# Mutating an antibody against a DUF3509 domain-containing protein

The starting design was an antibody Fv that sat across a loop and the neighbouring strands of its target, a DUF3509 domain-containing protein. All structures and binding changes here were computed, and none was checked by measurement.

Target: MENGHRQLVEKLFAPLRATFSRPRPDGSVVLSLIDEADTTAYSRVLQKLQINDSNAFNQSLEDIRLELAVRAGNIPAEMRKVLKEQDSIISYHHA

Starting design: VH: QVQLVQSGAEVKKPGASVKVSCKGSGYTFTSYSIHWVRQAPGQRLEWIGEIYPGKGTTYYNQKFKGRVTLTVDISASTAYMELSSLRSEDTAVYYCAREYSVDDYLDALDVWGQGTLVTVSS VL: DVVMTQSPLSLPVTPGEPASISCRSSQSLVLFPNISQLNWYLQKPGQSPQLLIYGASNRASGVPDRFSGSGSGTDFTLKISRVEAEDVGVYYCMQTLQNPLTFGQGTKVEIK

A model of the two together, with the target as the first chain:
Amino acid sequence: MENGHRQLVEKLFAPLRATFSRPRPDGSVVLSLIDEADTTAYSRVLQKLQINDSNAFNQSLEDIRLELAVRAGNIPAEMRKVLKEQDSIISYHHA
Amino acid sequence: QVQLVQSGAEVKKPGASVKVSCKGSGYTFTSYSIHWVRQAPGQRLEWIGEIYPGKGTTYYNQKFKGRVTLTVDISASTAYMELSSLRSEDTAVYYCAREYSVDDYLDALDVWGQGTLVTVSS
Amino acid sequence: DVVMTQSPLSLPVTPGEPASISCRSSQSLVLFPNISQLNWYLQKPGQSPQLLIYGASNRASGVPDRFSGSGSGTDFTLKISRVEAEDVGVYYCMQTLQNPLTFGQGTKVEIK
Repeated sequence: MENGHRQLVEKLFAPLRATFSRPRPDGSVVLSLIDEADTTAYSRVLQKLQINDSNAFNQSLEDIRLELAVRAGNIPAEMRKVLKEQDSIISYHHA
Repeated sequence: QVQLVQSGAEVKKPGASVKVSCKGSGYTFTSYSIHWVRQAPGQRLEWIGEIYPGKGTTYYNQKFKGRVTLTVDISASTAYMELSSLRSEDTAVYYCAREYSVDDYLDALDVWGQGTLVTVSS
Repeated sequence: DVVMTQSPLSLPVTPGEPASISCRSSQSLVLFPNISQLNWYLQKPGQSPQLLIYGASNRASGVPDRFSGSGSGTDFTLKISRVEAEDVGVYYCMQTLQNPLTFGQGTKVEIK
């Protein structure tokens, strides 16, 4: 995916680095946020529309920001109801 | 056993097109993508593109933009790579390779065809 | 494009001695936990490339255990614990993280 997408994500989620996978047969990609130890702190599948449309991409980044805030306990109670029905990759695993 | 068998060597003039075939056997053809990779004399391996036979989805190296077309014939378990507007620098051995992809975590080109020499000369 | 850089480009070895080949990527190849999208191939003279290592450290089926891969992120190493005559050829690293898939320049291993 474009360098602009990676640079934007890395700016918004500093100090995490970002990797985007090559596209799957349906056009989706995996976005991974990587910490200083080269471990995956967060991964999410982004659909073709979320990659190719600037508004959808920006909304996806906001959704990720909110999801990470929920994990850190910083999300207001009223927003937690909205987020509980989100269907996404919300965690990483250590092999 | 899993095998990819390619069509024979081709000699072409500049401006012509070439179509290389790659017949898969010993596995479910529609379950694995086929990649095309070439190697010009004394050069590193260079990725051309991939095709997912089940969905027909293709991805191309932008270096070949507009000159390469990947297709499949599912009933014949055969993938094809067509390269048009040939130039002398397209002289290379062209390989097809199957992607080994288990659980979307481990991607590798695990089985390669024997290669097809395409020579472009006046 | 992700640039793959190998070192050395030529590696004359004495049979029975170890060999080590380095590969560096221009960006991290980590996608999922502890999985780097990095493969190693051997192209013996006159043959197609053959898969040696996938996911940086996993030996492909039928590959002798004298071959091992290590590294993560951007820095990777292929080691041959005891080089044999059949190990002669050109070794390539390749990343599968992003299109276009890209290969290193190759390391030619030969008996001196």

Numbering runs sequentially along each chain. The interface centred on target Arg22, which formed salt bridges with heavy Glu50, Glu99 and Asp107, hydrogen-bonded to the backbones of light Thr96 and Leu97, and lay against light Asn99 and Leu101. Heavy Tyr52, Thr57 and Tyr59 covered the target loop from Pro23 to Pro25, while light CDR1 rested on the strands. This design was the first reference.

## Light Leu97 to Ile

In the model, this mutation seemed unfavorable to binding. Leucine had packed against target Thr19 and shared a backbone hydrogen bond with target Arg22. The variant had no reliable pose, but branching closer to the backbone may have disturbed that pairing.

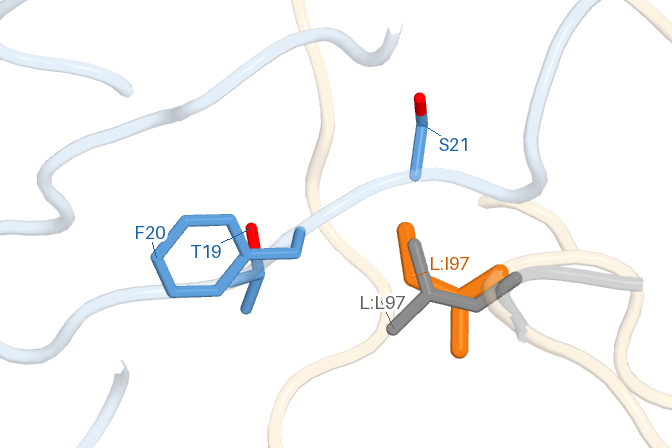
Light Leu97 to Ile near target Thr19, Phe20 and Ser21, with the old side chain gray, the new one orange and target residues blue. Here and below, any dashes link polar atoms that lie close in one sampled model; some don't hold up in repeat predictions, and the text doesn't count them.

## Light Gln98 to Phe

With phenylalanine here, predicted binding was greatly reduced. Glutamine had hydrogen-bonded to the backbone of target Phe20, which a phenyl ring cannot do. Bulk may also have mattered, though the pose was too uncertain to tell.

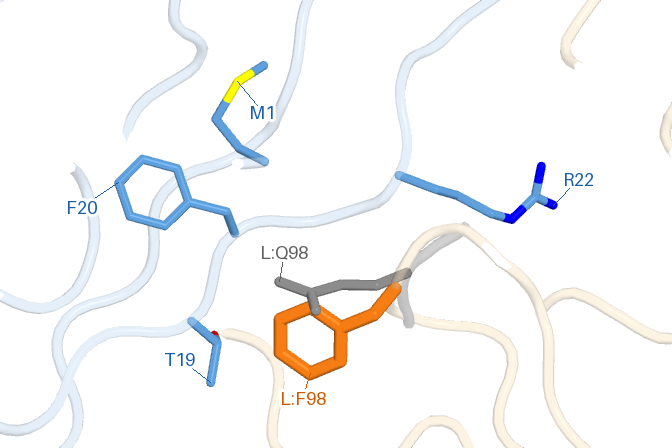
Light Gln98 to Phe, overlaid on the reference pose near target Phe20 and Arg22.

## Light Pro33 to Tyr

This variant was predicted to engage the target more strongly, and it became the reference. Both residues only grazed target Thr40, but the backbones of light Leu31 and Asn34 gained hydrogen bonds to it. Removing proline's constraint probably let the loop settle against the target.

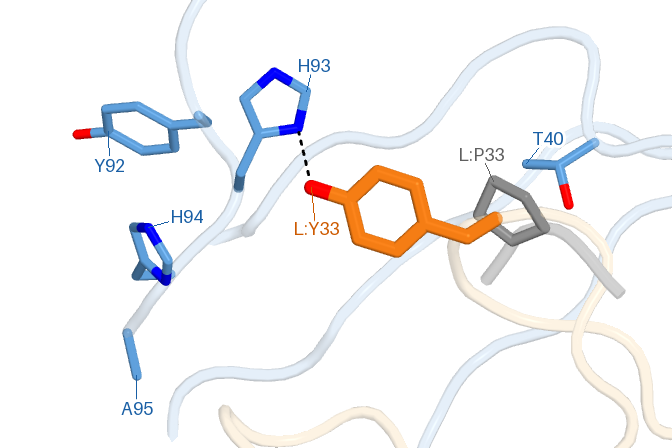
Light Pro33 to Tyr near target Thr40 and Tyr92 through Ala95.

## Light Phe32 to Leu, Asn34 to Phe and Leu97 to Asn

The computed outcome was a large loss, with no dependable pose. Light Phe32 had packed against target Val30 and Ser43, Asn34 had hydrogen-bonded to target Thr40, and Leu97 had covered target Thr19. Losing either polar bonds or packing could have been responsible.

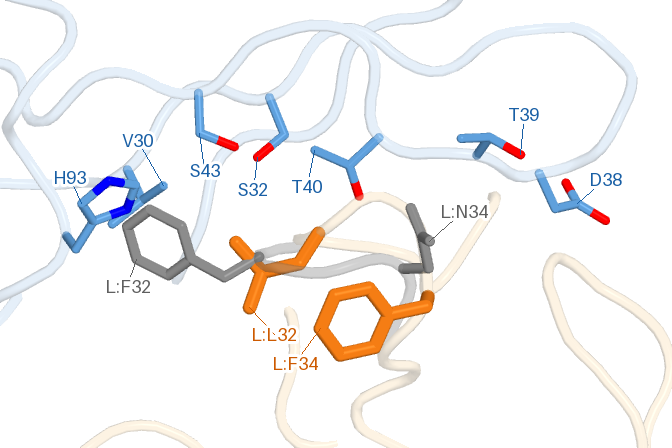
Light Phe32 to Leu and Asn34 to Phe, overlaid on the reference pose near target Val30, Thr40 and Ser43.

## Heavy Tyr100 to Arg

Predicted binding roughly held, and tyrosine stayed. Neither residue touched the target steadily. Heavy Tyr105 and Asp107 gained contacts with target Arg24 while light CDR1 lost backbone hydrogen bonds, changes that may have cancelled out.

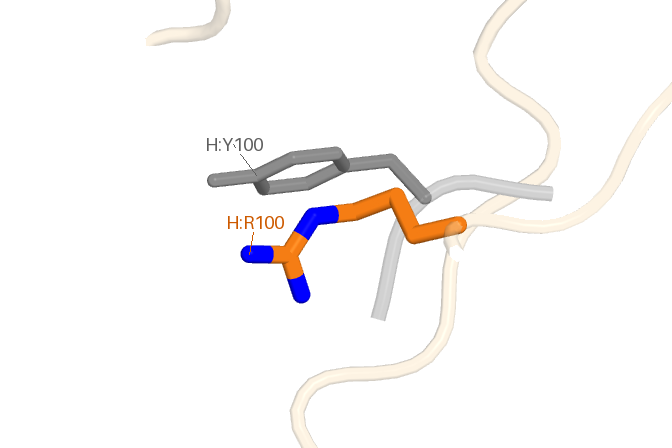
Heavy Tyr100 to Arg, with no target residue near enough to draw.

## Heavy Lys55 to Ser, light Leu31 to Ile and light Phe32 to Ala

Together these seemed strongly unfavorable in the model, which settled on no clear pose. Heavy Lys55 had only brushed target Pro25 and Asp26, whereas both light residues had packed against target Val30. Disruption of that hydrophobic patch is a plausible cause, but no mutation was isolated.

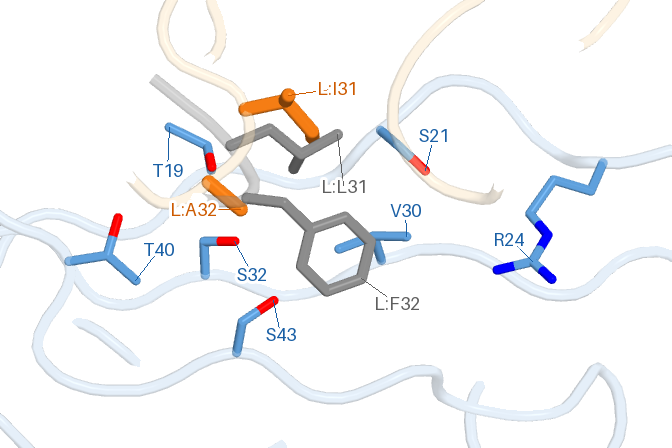
Light Leu31 to Ile and Phe32 to Ala near target Ser21, Val30 and Ser43.

## Heavy Ser101 to His, heavy Val102 to Asp and light Phe32 to Val

With these applied, predicted binding was enhanced, and all three entered the reference. Heavy His101 brushed target Arg22, where serine had made no steady contact, and heavy position 102 still had no steady partner. Light Val32 only skimmed target Val30 and Ser43, which phenylalanine had covered. These contacts do not explain the gain.

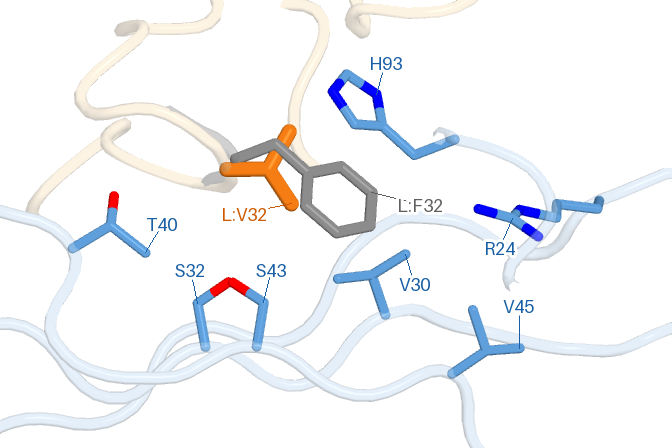
Light Phe32 to Val near target Val30, Ser32, Thr40 and Ser43.

## Light Val32 to Thr

The modelled variant engaged about as strongly as the reference and was not kept. Threonine, similar to valine in shape, packed more closely against target Ser43, and heavy His101 and Asp102 gained contacts with target Arg24, without clear benefit.

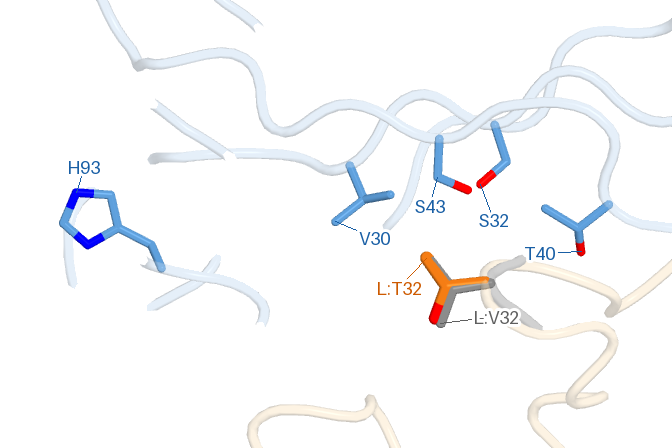
Light Val32 to Thr near target Val30 and Ser43.

## Heavy Tyr52 to Glu, heavy Tyr105 to Arg and light Tyr33 to Val

The predicted result was a large loss, and the pose became uncertain. Heavy Tyr52 had lain against target Pro25, and heavy Tyr105 against target Arg24, Val30, Tyr92 and His93, while light Tyr33 made little contact. Charged replacements probably suited those packing sites poorly, especially an arginine beside target Arg24.

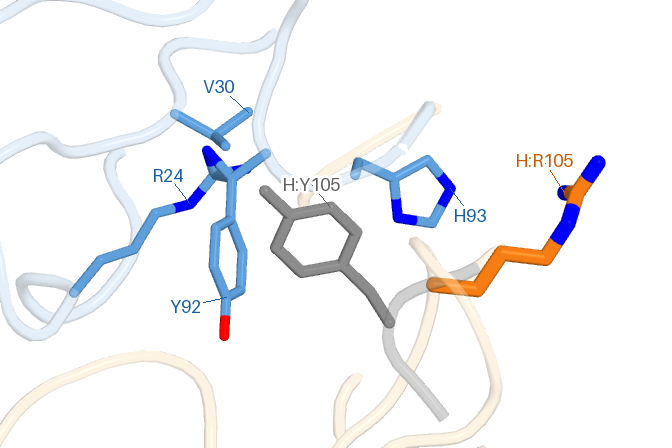
Heavy Tyr105 to Arg, overlaid on the reference pose near target Arg24, Val30, Tyr92 and His93.

## Light Val30 to Thr

Computed binding held about level, so valine stayed. Threonine still packed against target Ile34 and added a hydrogen bond to target Asp38, but the backbone bond to target Thr19 disappeared, perhaps an even trade.

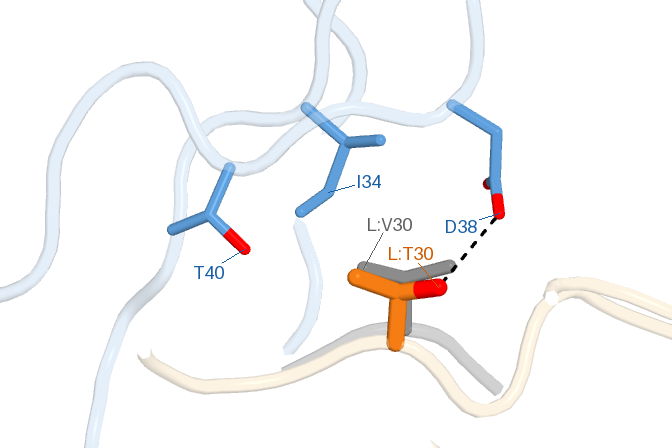
Light Val30 to Thr near target Ile34, Asp38 and Thr40.

## Heavy Asp103 to Thr, heavy Asp104 to Ile and light Leu101 to Phe

This combination appeared highly unfavorable to modelled binding and gave no trustworthy pose. Heavy Asp103 had bonded through its backbone to target His93, which heavy Asp104 grazed. Light Leu101 had flanked target Arg22, so a larger ring may have crowded that site, although losing the acids could also have mattered.

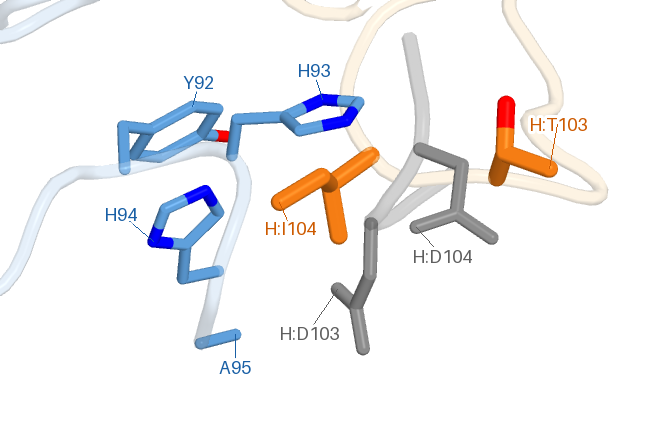
Heavy Asp103 to Thr and Asp104 to Ile, overlaid on the reference pose near target Tyr92 through Ala95.

## Heavy Asp103 to Gly, heavy Asp107 to Tyr and light Thr96 to Ser

With these mutations, expected binding was reduced. Target Arg22 lost its salt bridge to heavy position 107 and its hydrogen bond to light position 96, while heavy Gly103 let go of target His93. A looser hold on the arginine is a likely explanation.

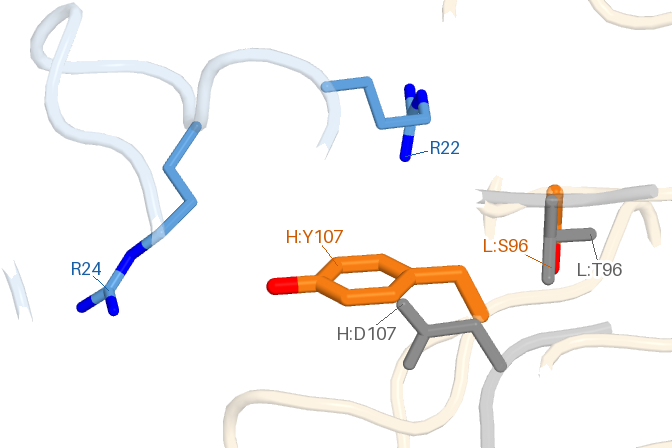
Heavy Asp107 to Tyr and light Thr96 to Ser near target Arg22 and Arg24.

## Light Gln98 to Met

This variant was predicted to bind about as strongly as the reference, which stayed unchanged. Methionine gave up the hydrogen bond to target Phe20, while heavy Asp102 gained one to target Arg24. That suggests phenylalanine's earlier cost came more from its rigid bulk than from the missing bond.

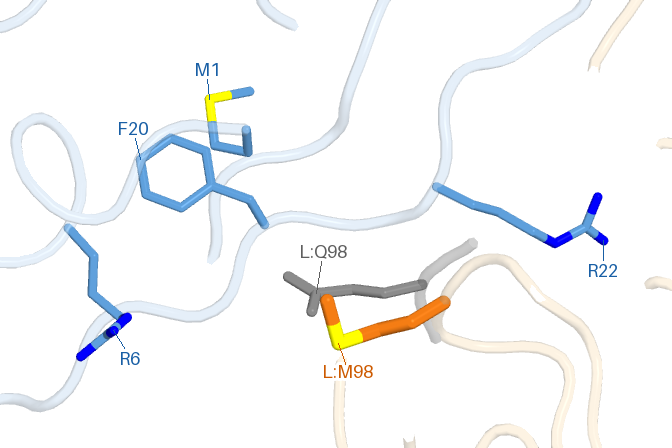
Light Gln98 to Met near target Phe20 and Arg22.

## Light Val32 to Ala, Asn34 to Gly and Asn99 to Tyr

The modelled outcome was a loss. Light Ala32 gained a backbone bond to target Ser32, but light Gly34 kept only its backbone bond to target Thr40. Light Tyr99 reached beyond target Arg22 to Pro23, and heavy Thr57 and Tyr59 lost their hydrogen bonds to that loop, possibly because the ring displaced it.

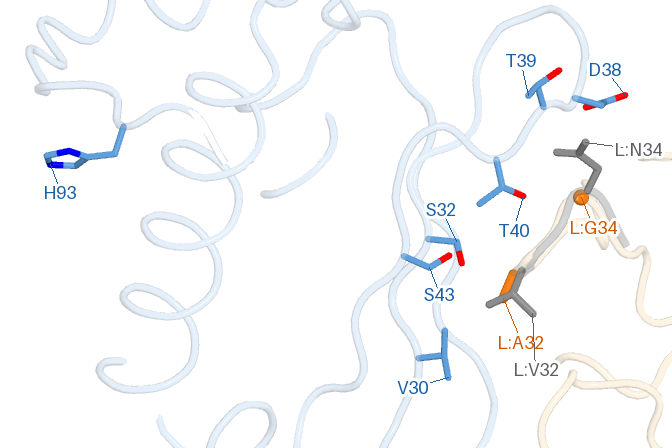
Light Val32 to Ala and Asn34 to Gly near target Ser32, Thr39 and Thr40.

## Heavy Asp107 to Glu

Predicted binding held, and aspartate was retained. The longer acid preserved the salt bridge to target Arg22, suggesting that charge mattered more here than exact length.

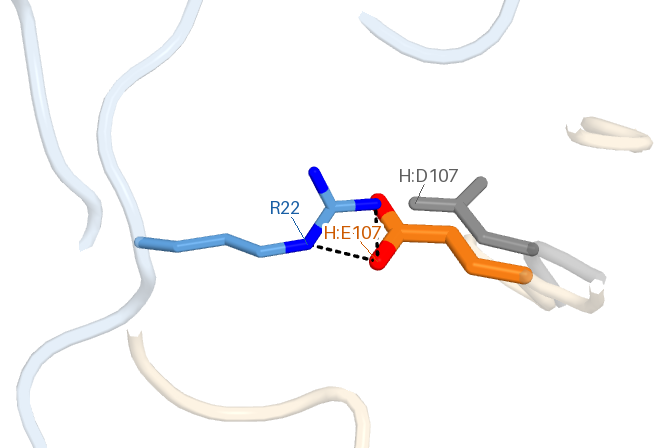
Heavy Asp107 to Glu beside target Arg22.

## Light Tyr33 to Lys

Lysine seemed favorable to computed binding, and this design became the reference. Like tyrosine, it hardly touched target Thr40. Elsewhere, heavy His101 and Asp102 gained hydrogen bonds to target Arg24, and light Asn34 lost its packing against target Thr39. Similar gains had accompanied neutral mutations, so the cause remains unclear.

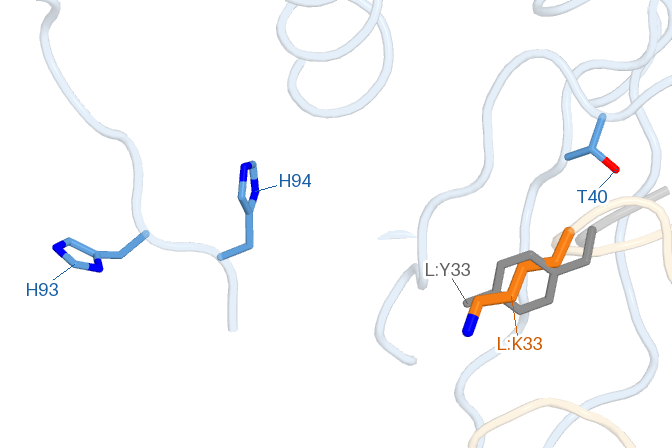
Light Tyr33 to Lys near target Thr40, His93 and His94.

## Light Lys33 to Pro

With proline restored, predicted binding fell sharply. Direct contact remained slight, but light Asn34 lost hydrogen bonds to target Thr40, and light Ser28 lost its bond to target Asp38. Again, proline appeared to restrict how its neighbours met the target.

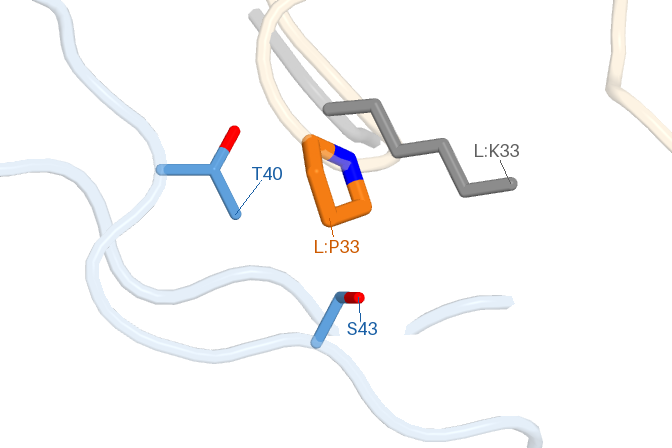
Light Lys33 to Pro near target Thr40 and Ser43.

## The best design and what the target favors

The best design carried heavy Ser101 to His and Val102 to Asp, plus light Phe32 to Val and Pro33 to Lys. It was predicted to bind far better than the start, with a confidently modelled interface.

Final design: VH: QVQLVQSGAEVKKPGASVKVSCKGSGYTFTSYSIHWVRQAPGQRLEWIGEIYPGKGTTYYNQKFKGRVTLTVDISASTAYMELSSLRSEDTAVYYCAREYHDDDYLDALDVWGQGTLVTVSS VL: DVVMTQSPLSLPVTPGEPASISCRSSQSLVLVKNISQLNWYLQKPGQSPQLLIYGASNRASGVPDRFSGSGSGTDFTLKISRVEAEDVGVYYCMQTLQNPLTFGQGTKVEIK

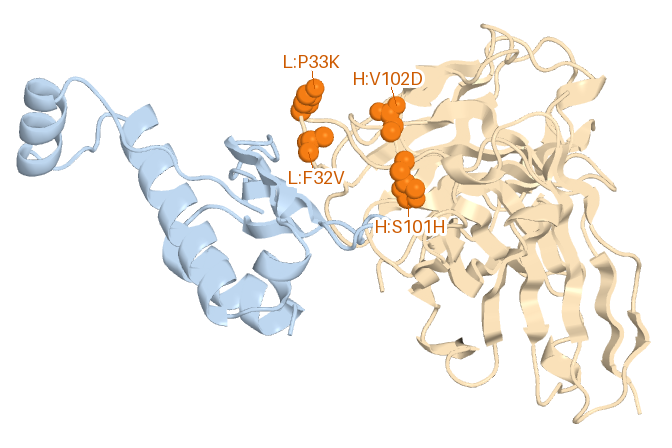
The final complex, with the target pale blue, the binder pale orange and side chains that differ from the start as orange spheres.

The predictions favor an acidic pocket for target Arg22, built from heavy Glu50, Glu99 and either Asp or Glu at 107, and lined by light Asn99 and Leu101. Around it, they favor aromatic packing by heavy Tyr52, Tyr59 and Tyr105 against target Pro23 through Pro25. On the light chain, they favor leucines at 31 and 97 against the strands, Asn34 bonding to target Thr40, and a flexible Gln or Met at 98. Lysine did best at light 33, while light 30 and 32 accepted either Val or Thr.

The clearest things to avoid are proline at light 33, isoleucine at light 97 and phenylalanine at light 98. Less directly, the combined mutations argue against removing acid from the arginine pocket, crowding it with rings, or replacing the packing tyrosines with charged residues.